# Antibody Fv variants against a Thermoprotei transcription elongation factor

The target is a transcription elongation factor from Thermoprotei.

Target sequence: MGKRRKKYKRVVKRIPKIPTVFQCPRCGAKTLSIKFEKLDTPGFKRAIISCGSCGLYAEYPQPVPEILQAVDVYAKFLDLYLEGSIKVETRKPGEGSGLGEGQQLPEGET

Starting Fv, with heavy (HC) and light (LC) chains each numbered sequentially: VH: QVQLVQSGAEVKKPGSSVKVSCKASGGTFSSSVFSWVRQAPGQGLEYLGYILPAIGLTRYNQKFKGRVTITADKSTSTAYMELSSLRSEDTAVYYCARGDAYGDSPGGLAYWGQGTMVTVSS VL: DVVMTQSPLSLPVTLGQPASISCRSSQSLDDEIAISSLYWFQQRPGQSPRRLIYKASNRDSGVPDRFSGSGSGTDFTLKISRVEAEDVGVYYCMQIFEKPSTFGQGTKLEIK

Modelled complex:
Amino acid sequence: MGKRRKKYKRVVKRIPKIPTVFQCPRCGAKTLSIKFEKLDTPGFKRAIISCGSCGLYAEYPQPVPEILQAVDVYAKFLDLYLEGSIKVETRKPGEGSGLGEGQQLPEGET
Amino acid sequence: QVQLVQSGAEVKKPGSSVKVSCKASGGTFSSSVFSWVRQAPGQGLEYLGYILPAIGLTRYNQKFKGRVTITADKSTSTAYMELSSLRSEDTAVYYCARGDAYGDSPGGLAYWGQGTMVTVSS
Amino acid sequence: DVVMTQSPLSLPVTLGQPASISCRSSQSLDDEIAISSLYWFQQRPGQSPRRLIYKASNRDSGVPDRFSGSGSGTDFTLKISRVEAEDVGVYYCMQIFEKPSTFGQGTKLEIK
């Protein structure tokens, strides 16, 4: 047990947090989230992108491999968004397949 | 409705810098993507890079190796492109172009400015 | 960089006849996520470029229906069913799949 003294003497390097929310490319608020839904096809999942501030809503156009994380999907979503390759909607509370709650329209959108 | 108005023509010496502006009207500035493209006299189109003002995301063609800087000012709805260490080969018309993720014409480079001639000569 | 090769580079066409412009990419513009990431532009003499087609086959608002785009993977085509005098200009394809985005070298359409 004498060797463990070196371990706590080190400055603990902070492990970077895995991002759970992202900046919205439409409104800039850090309230964009990605929700995964189970698919019948093994090894794949559906990705739903939504912004809690401006109501941005998009379904990822293709199945996402199970191994990909929200940050990987966010990077691809940005590319699709900039290309015009993804259908983007604005969703109010209680609208759409996700039945969003407390969604608010961004005030600076107009 | 959507309109992009660029700054006027410029004559520059080699080694200097130029900053071209692109004033946008119509639509929502911060949610659009602004791209820059150039065209040397009698030549084709060359992509320089873009900015998404909502999140400050920029991406550049690495051919220019940090000579190009693209910025945006949300308060004036104006995008900028600065090219430094100018060479005679940089003589071209510089275009800004705008795209939105949604609407009847989604994606990048849907609307174009009138172009800005930049001439680099000794 | 992805190389976009257009053919022909010069396209003389009789008024009212069809025209076809080919664009070939050095690699596929499709993967599991992005499909046919290609645009077509028209540049009339002395004017700024105008986007005609996005994502290979989708016509922009206000573009006449005589323009159509097709293709996927590495091979793409722009067709004009009946060429009109106002169609004179240079046509460019552009890939938006890989960074940096790149243009084809252009096809000059002329009335013969």
């Amino acid at each position: 047990m004498g060797k463990r003294r070196k371990k706590y003497k080190r400055v603990v390097k902070r492990i970077p947090k895995i991002p759970t929310v992202f900046q919205c490319p439409r409104c800039g608020a850090k309230t964009l989230s990605i929700k995964f839904e189970k698919l019948d096809t093994p090894g794949f999942k559906r990705a739903i992108i939504s912004c809690g501030s401006c109501g941005l809503y998009a379904e990822y156009p293709q199945p996402v491999p199970e191994i990909l994380q929200a940050v990987d999907v966010y990077a691809k979503f940005l590319d699709l968004y900039l290309e015009g390759s993804i259908k983007v909607e604005t969703r109010k509370p209680g609208e759409g397949s996700g039945l969003g709650e407390g969604q608010q329209l961004p005030e600076g959108e107009t | 409705q959507v309109q992009l108005v660029q700054s006027g023509a410029e004559v520059k010496k080699p080694g200097s810098s130029v900053k071209v502006s692109c004033k946008a009207s119509g639509g929502t500035f911060s949610s659009s993507v602004f791209s820059w493209v150039r065209q040397a006299p009698g030549q084709g189109l060359e992509y320089l890079g873009y900015i998404l003002p909502a999140i400050g995301l920029t991406r550049y063609n690495q051919k220019f190796k940090g000579r190009v800087t693209i910025t945006a000012d949300k308060s004036t709805s104006t995008a900028y492109m600065e090219l430094s260490s100018l060479r005679s080969e940089d003589t071209a018309v510089y275009y800004c172009a705008r795209g939105d993720a949604y609407g009847d014409s989604p994606g990048g480079l849907a609307y174009w400015g009138q172009g800005t001639m930049v001439t680099v000569s000794s | 960089d992805v190389v976009m090769t257009q053919s022909p580079l010069s396209l003389p066409v009789t008024l009212g006849q069809p025209a076809s412009i080919s664009c070939r990419s050095s690699q596929s513009l499709d993967d599991e996520i992005a499909i046919s990431s290609l645009y077509w532009f028209q540049q009339r003499p002395g004017q700024s470029p105008r986007r005609l087609i996005y994502k290979a086959s989708n016509r922009d608002s206000g573009v006449p229906d005589r323009f159509s785009g097709s293709g996927s993977g590495t091979d793409f085509t722009l067709k004009i069913s009946r060429v009109e005098a106002e169609d004179v200009g240079v046509y460019y394809c552009m890939q938006i799949f890989e960074k940096p985005s790149t243009f084809g070298q252009g096809t000059k359409l002329e009335i013969k």

All structures and effects on binding are computational predictions, not measurements.

## HC A54→Y and LC S37→N

This mutant is predicted to bind far less avidly than the starting design. HC A54 in CDR-H2 grazes the target's Q23–G28 loop, and LC S37 in CDR-L1 hydrogen-bonds to target E83. No reliable pose emerges for the mutant. Tyrosine may crowd the loop, although asparagine could also contribute to the loss.

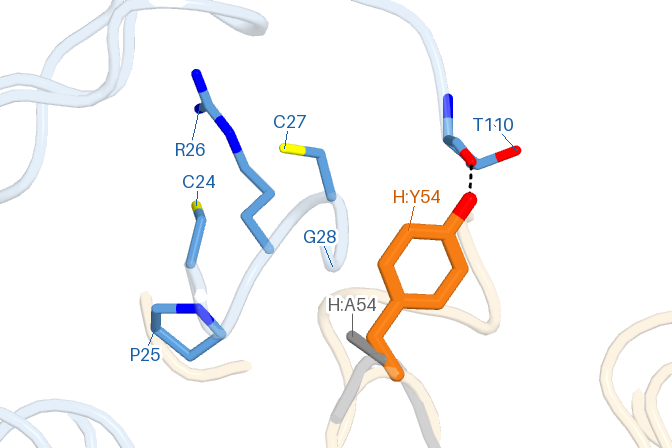
HC A54→Y beside target C24–G28, with the old side chain gray, the new one orange and target residues blue. Dashes in these pictures mark polar contacts in a single prediction; the text counts only contacts that most of the models share.

## HC T28→R and HC A54→H

As a result of these changes, much predicted affinity is lost. HC T28 in CDR-H1 has no lasting target contact, and the mutant cannot be placed with confidence. Another ring at HC 54 again suggests crowding, though neither change is tested alone.

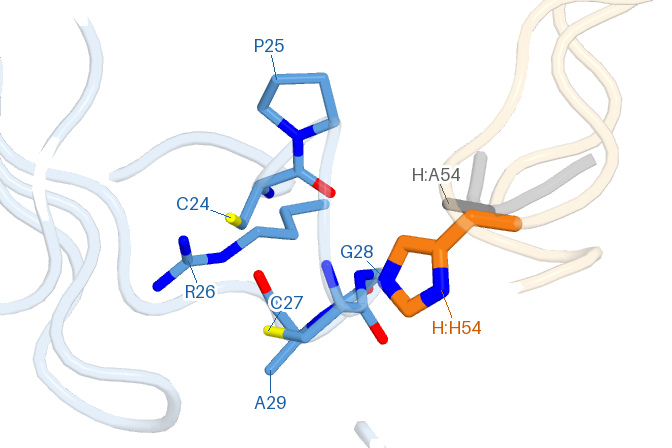
HC A54→H, overlaid on the earlier pose, beside target C24–A29.

## HC S31→T and HC V33→I

The computed outcome of this pair is a loss of target engagement. In CDR-H1, HC S31 rests against target R26 and HC V33 against target L82. Each change adds a carbon where space may be limited, but the mutant's pose is too uncertain to confirm this.

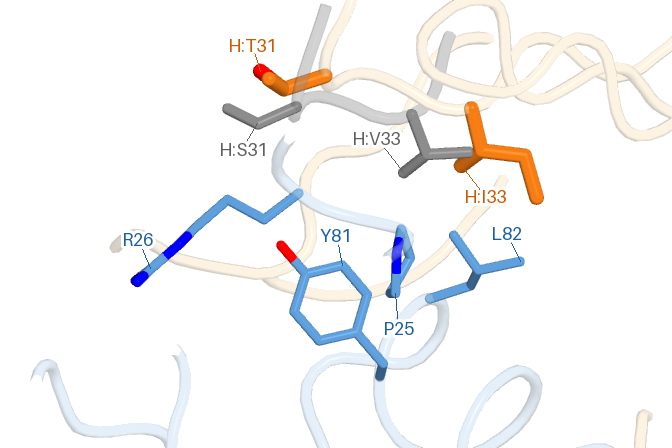
HC S31→T and HC V33→I with target P25, R26, Y81 and L82.

## HC S31→I and LC I33→M

According to the prediction, these changes make the Fv worse at holding the target. LC I33 in CDR-L1 originally lies against target Y60, K76 and L80, and the new contacts are unresolved. Like threonine, isoleucine at HC 31 branches near the backbone, which may fit poorly beside target R26.

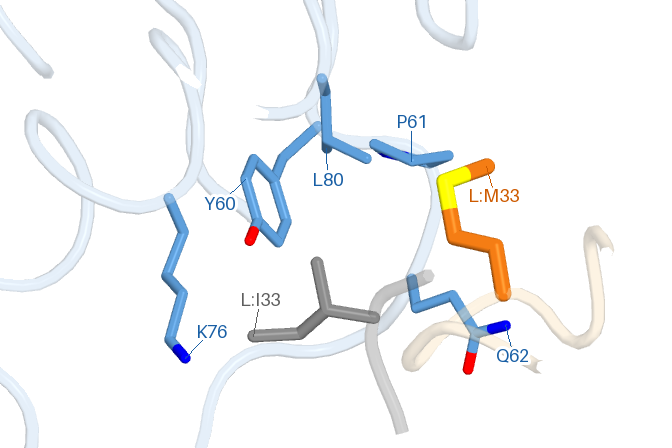
LC I33→M, overlaid on the earlier pose, with target Y60–Q62, K76 and L80.

## LC I33→L and LC I35→S

This mutant shows essentially unchanged modelled binding, so the starting design remains the current lead. LC 33 moves from target Y60, K76 and L80 to P61 and S85, while LC 35 gives up a glancing contact with target Q62. New hydrogen bonds from LC E32 to target Y60 and LC K55 to target S85 may offset LC D31 approaching the similarly charged target E83.

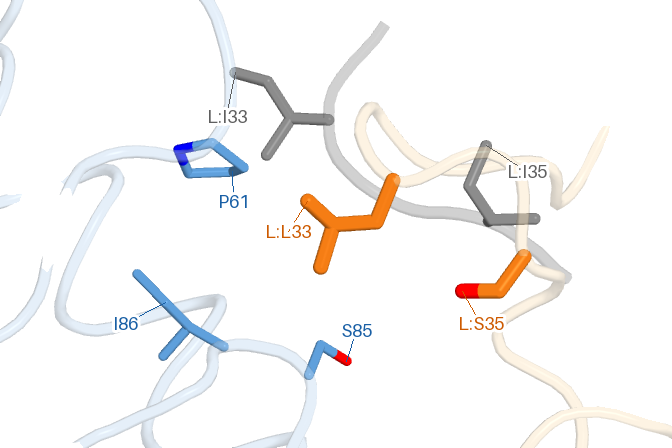
LC I33→L and LC I35→S near target P61, S85 and I86, with the old binder overlaid on the new pose.

## HC A54→S and LC F97→G

This mutant is expected to bind more avidly and becomes the current lead. Where alanine only brushes the loop, HC S54 hydrogen-bonds to the backbone of target P25, adding a polar link with little bulk. LC 97 in CDR-L3 goes from no stable contact to a faint one with target E83.

Elsewhere, HC L52 gains target Y81, LC K55 hydrogen-bonds to the target G84 backbone, and LC I33 exchanges target Y60 and K76 for P61. Serine offers the most direct explanation, but removing the phenylalanine may also help.

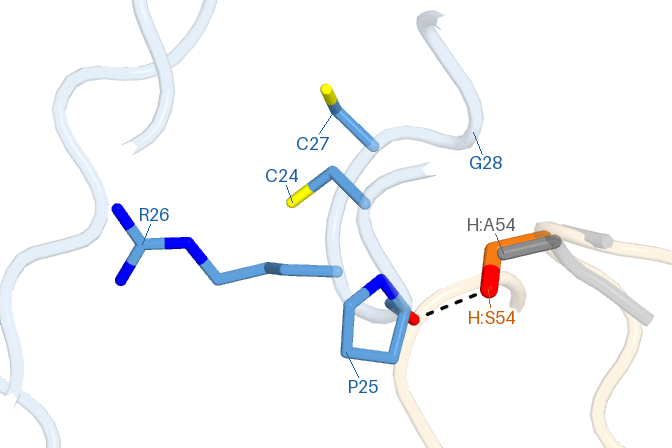
HC A54→S beside target C24–G28.

## HC S54→I and HC A101→Y

With these changes, predicted affinity falls sharply, and no dependable pose remains. Isoleucine cannot keep serine's hydrogen bond to target P25, and its size fits the crowding inferred at HC 54. Tyrosine may also be too large in CDR-H3, where HC A101 sits against target Y81.

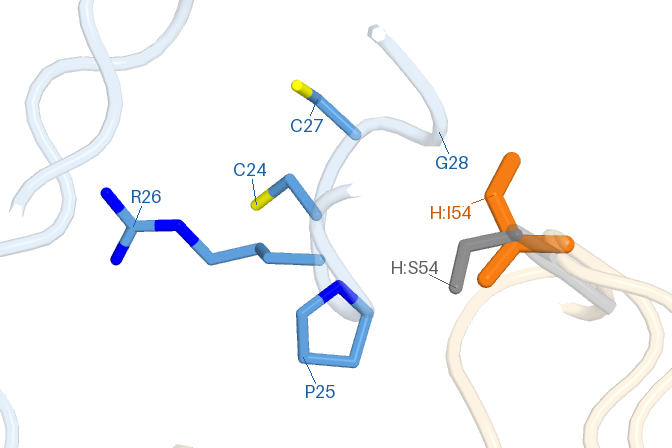
HC S54→I beside target C24–G28.

## HC L52→I and LC E32→D

The modelled outcome of this pair is a large loss of engagement. In the current lead, HC L52 in CDR-H2 contacts target P25, Y81 and L82. LC E32 in CDR-L1 hydrogen-bonds to target Y60 and Q62 and forms a salt bridge with target K76. The mutant's placement is uncertain, but altered branching or a shorter acidic side chain could disrupt these contacts despite the similar chemistry.

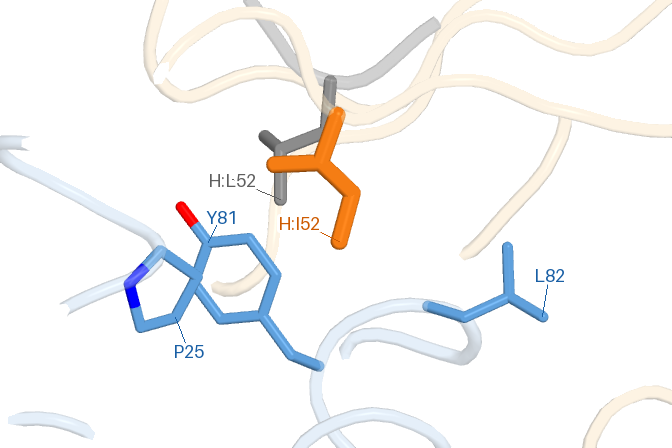
HC L52→I with target P25, Y81 and L82.

## HC Y102→G and LC I33→L

The prediction is that these changes make the Fv better at holding the target, and both enter the current lead. HC 102 in CDR-H3 loses its contacts with target R26 and V88, while LC 33 retains target P61, Q62 and L80. The contacts do not explain the gain.

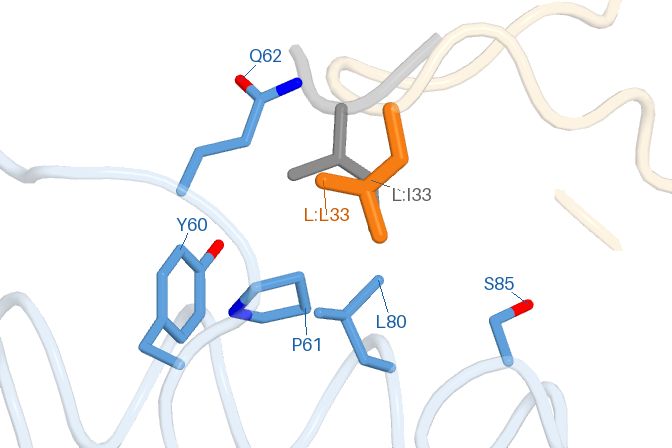
LC I33→L with target Y60–Q62, L80 and S85.

## HC G108→P and LC S37→D

This mutant shows about the same predicted binding and is not kept. HC 108 in CDR-H3, free of stable contacts in the current lead, now rests on target E83, which also gains a salt bridge with LC K55. However, LC D37 puts a negative charge near that glutamate, which serine only skims. These effects may cancel.

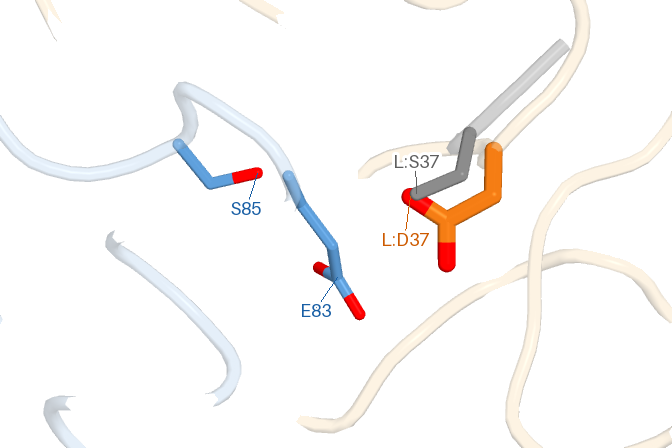
LC S37→D with target E83 and S85.

## HC D100→N and LC L33→F

This mutant is predicted to bind less avidly than the current lead. Neither residue at HC 100 in CDR-H3 steadily touches the target. LC F33 retains target P61, Q62 and L80, but neighboring LC E32 stops packing against target Y60, perhaps displaced by the larger ring.

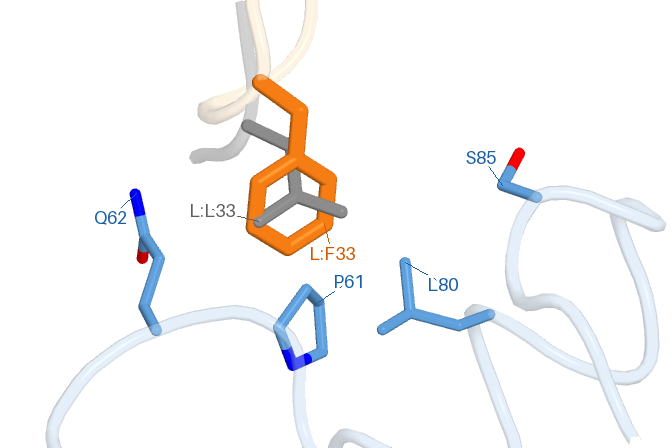
LC L33→F with target P61, Q62, L80 and S85.

## HC L57→I and LC D31→R

As a result of this pair, computed affinity is lost. LC R31 in CDR-L1 replaces a like-charge approach to target E83 with a salt bridge and contacts target S85. HC 57 in CDR-H2 still grazes target L78 but no longer L82.

The pose also shifts. HC I55, P106 and G107 gain contacts, but HC L52 leaves target L82, HC A101 leaves target Y81, and LC E32 loses its hydrogen bond to target Y60. These losses may outweigh the favorable charge pairing.

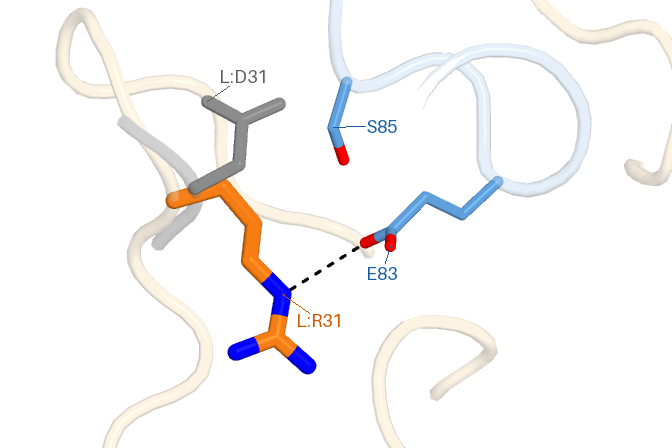
LC D31→R near target E83 and S85, with the old binder overlaid on the new pose.

## HC P106→Q and LC E32→Y

The expected outcome of these changes is weaker engagement. HC 106 in CDR-H3 lacks a persistent contact before and after. LC Y32 lies against target P61 but forfeits glutamate's hydrogen bond to target Y60 and salt bridge with target K76, while LC L33 loses target Q62 and L80. The ring appears to be a poor exchange for the acid.

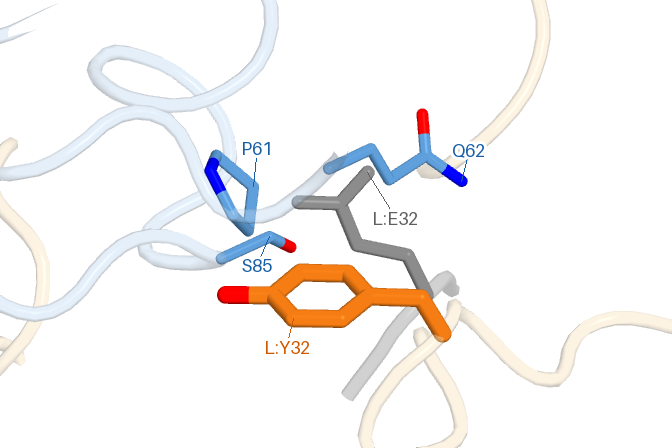
LC E32→Y near target P61, Q62 and S85, with the old binder overlaid on the new pose.

## HC S54→A and HC D100→Y

According to the prediction, this pair weakens the Fv's hold on the target. HC A54 loses the hydrogen bond to target P25, supporting a role for the hydroxyl, and HC Y100 gains only marginal contact with target L82. CDR-L1 also gains contacts with target S85 while losing the K76 salt bridge and packing against Q62 and L80, so the cause may be shared.

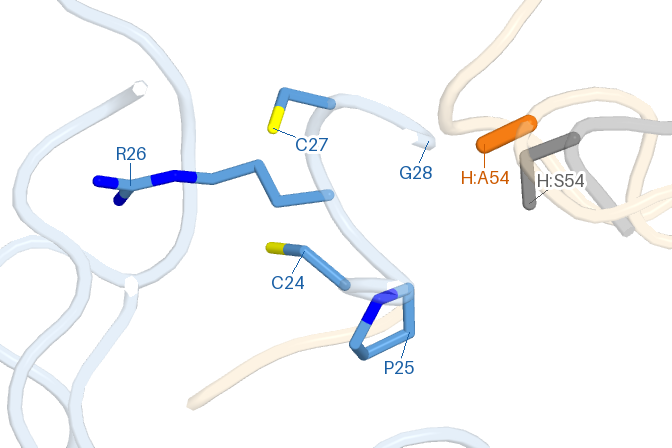
HC S54→A beside target C24–G28.

## HC G107→L and LC D31→Q

This mutant shows improved predicted binding and becomes the current lead. HC G107 in CDR-H3 only skims target E83 and G84, whereas leucine nestles against target L82 and forms a backbone-to-backbone hydrogen bond with it. LC Q31 makes no lasting contact but removes a negative charge near target E83.

HC P106 gains target L82, and LC K55 settles against target G84. Meanwhile, HC L52 loses target L82, HC A101 loses target Y81, and LC E32 loses its hydrogen bond to target Y60. New hydrophobic packing and reduced repulsion plausibly outweigh these losses.

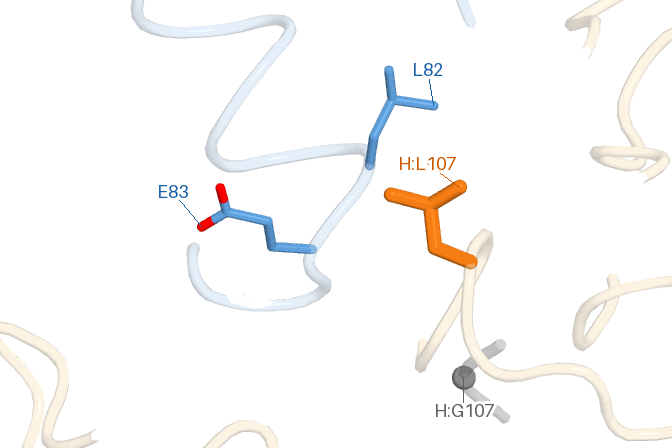
HC G107→L near target L82 and E83, with the old binder overlaid on the new pose.

## The best design and the target's preferences

The best design carries HC A54→S, Y102→G and G107→L with LC D31→Q, I33→L and F97→G. It is predicted to bind far better than the start, with a confidently modelled interface.

Final sequence: VH: QVQLVQSGAEVKKPGSSVKVSCKASGGTFSSSVFSWVRQAPGQGLEYLGYILPSIGLTRYNQKFKGRVTITADKSTSTAYMELSSLRSEDTAVYYCARGDAGGDSPLGLAYWGQGTMVTVSS VL: DVVMTQSPLSLPVTLGQPASISCRSSQSLDQELAISSLYWFQQRPGQSPRRLIYKASNRDSGVPDRFSGSGSGTDFTLKISRVEAEDVGVYYCMQIGEKPSTFGQGTKLEIK

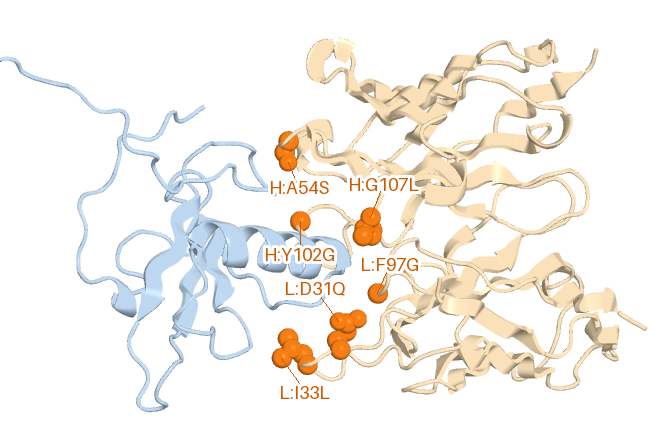
The final complex, with the target pale blue, the binder pale orange and side chains that differ from the start as orange spheres.

The predictions favor hydrophobic coverage of the target's helical L78, Y81 and L82, supplied by HC Y50, I55, P106 and L107. Polar contacts flank this patch: LC K99 forms a salt bridge with target D79, and LC K55 hydrogen-bonds to the target G84 backbone. Near target E83, neutral glutamine at LC 31 appears preferable to either charge tried.

At the target's Q23–G28 loop, they favor small residues, with HC S54 bonding to the P25 backbone and HC S31 against R26, alongside leucine at HC 52 on P25. In CDR-L1, they favor an aliphatic LC 33 against target P61 and retaining LC E32, although its polar contacts are absent from the final interface.

The changes to avoid are bulk at HC 54, β-branching at HC 31 or 52, and aromatic rings at LC 32 or 33. Because every mutant pairs two changes, these preferences for individual positions remain inferences.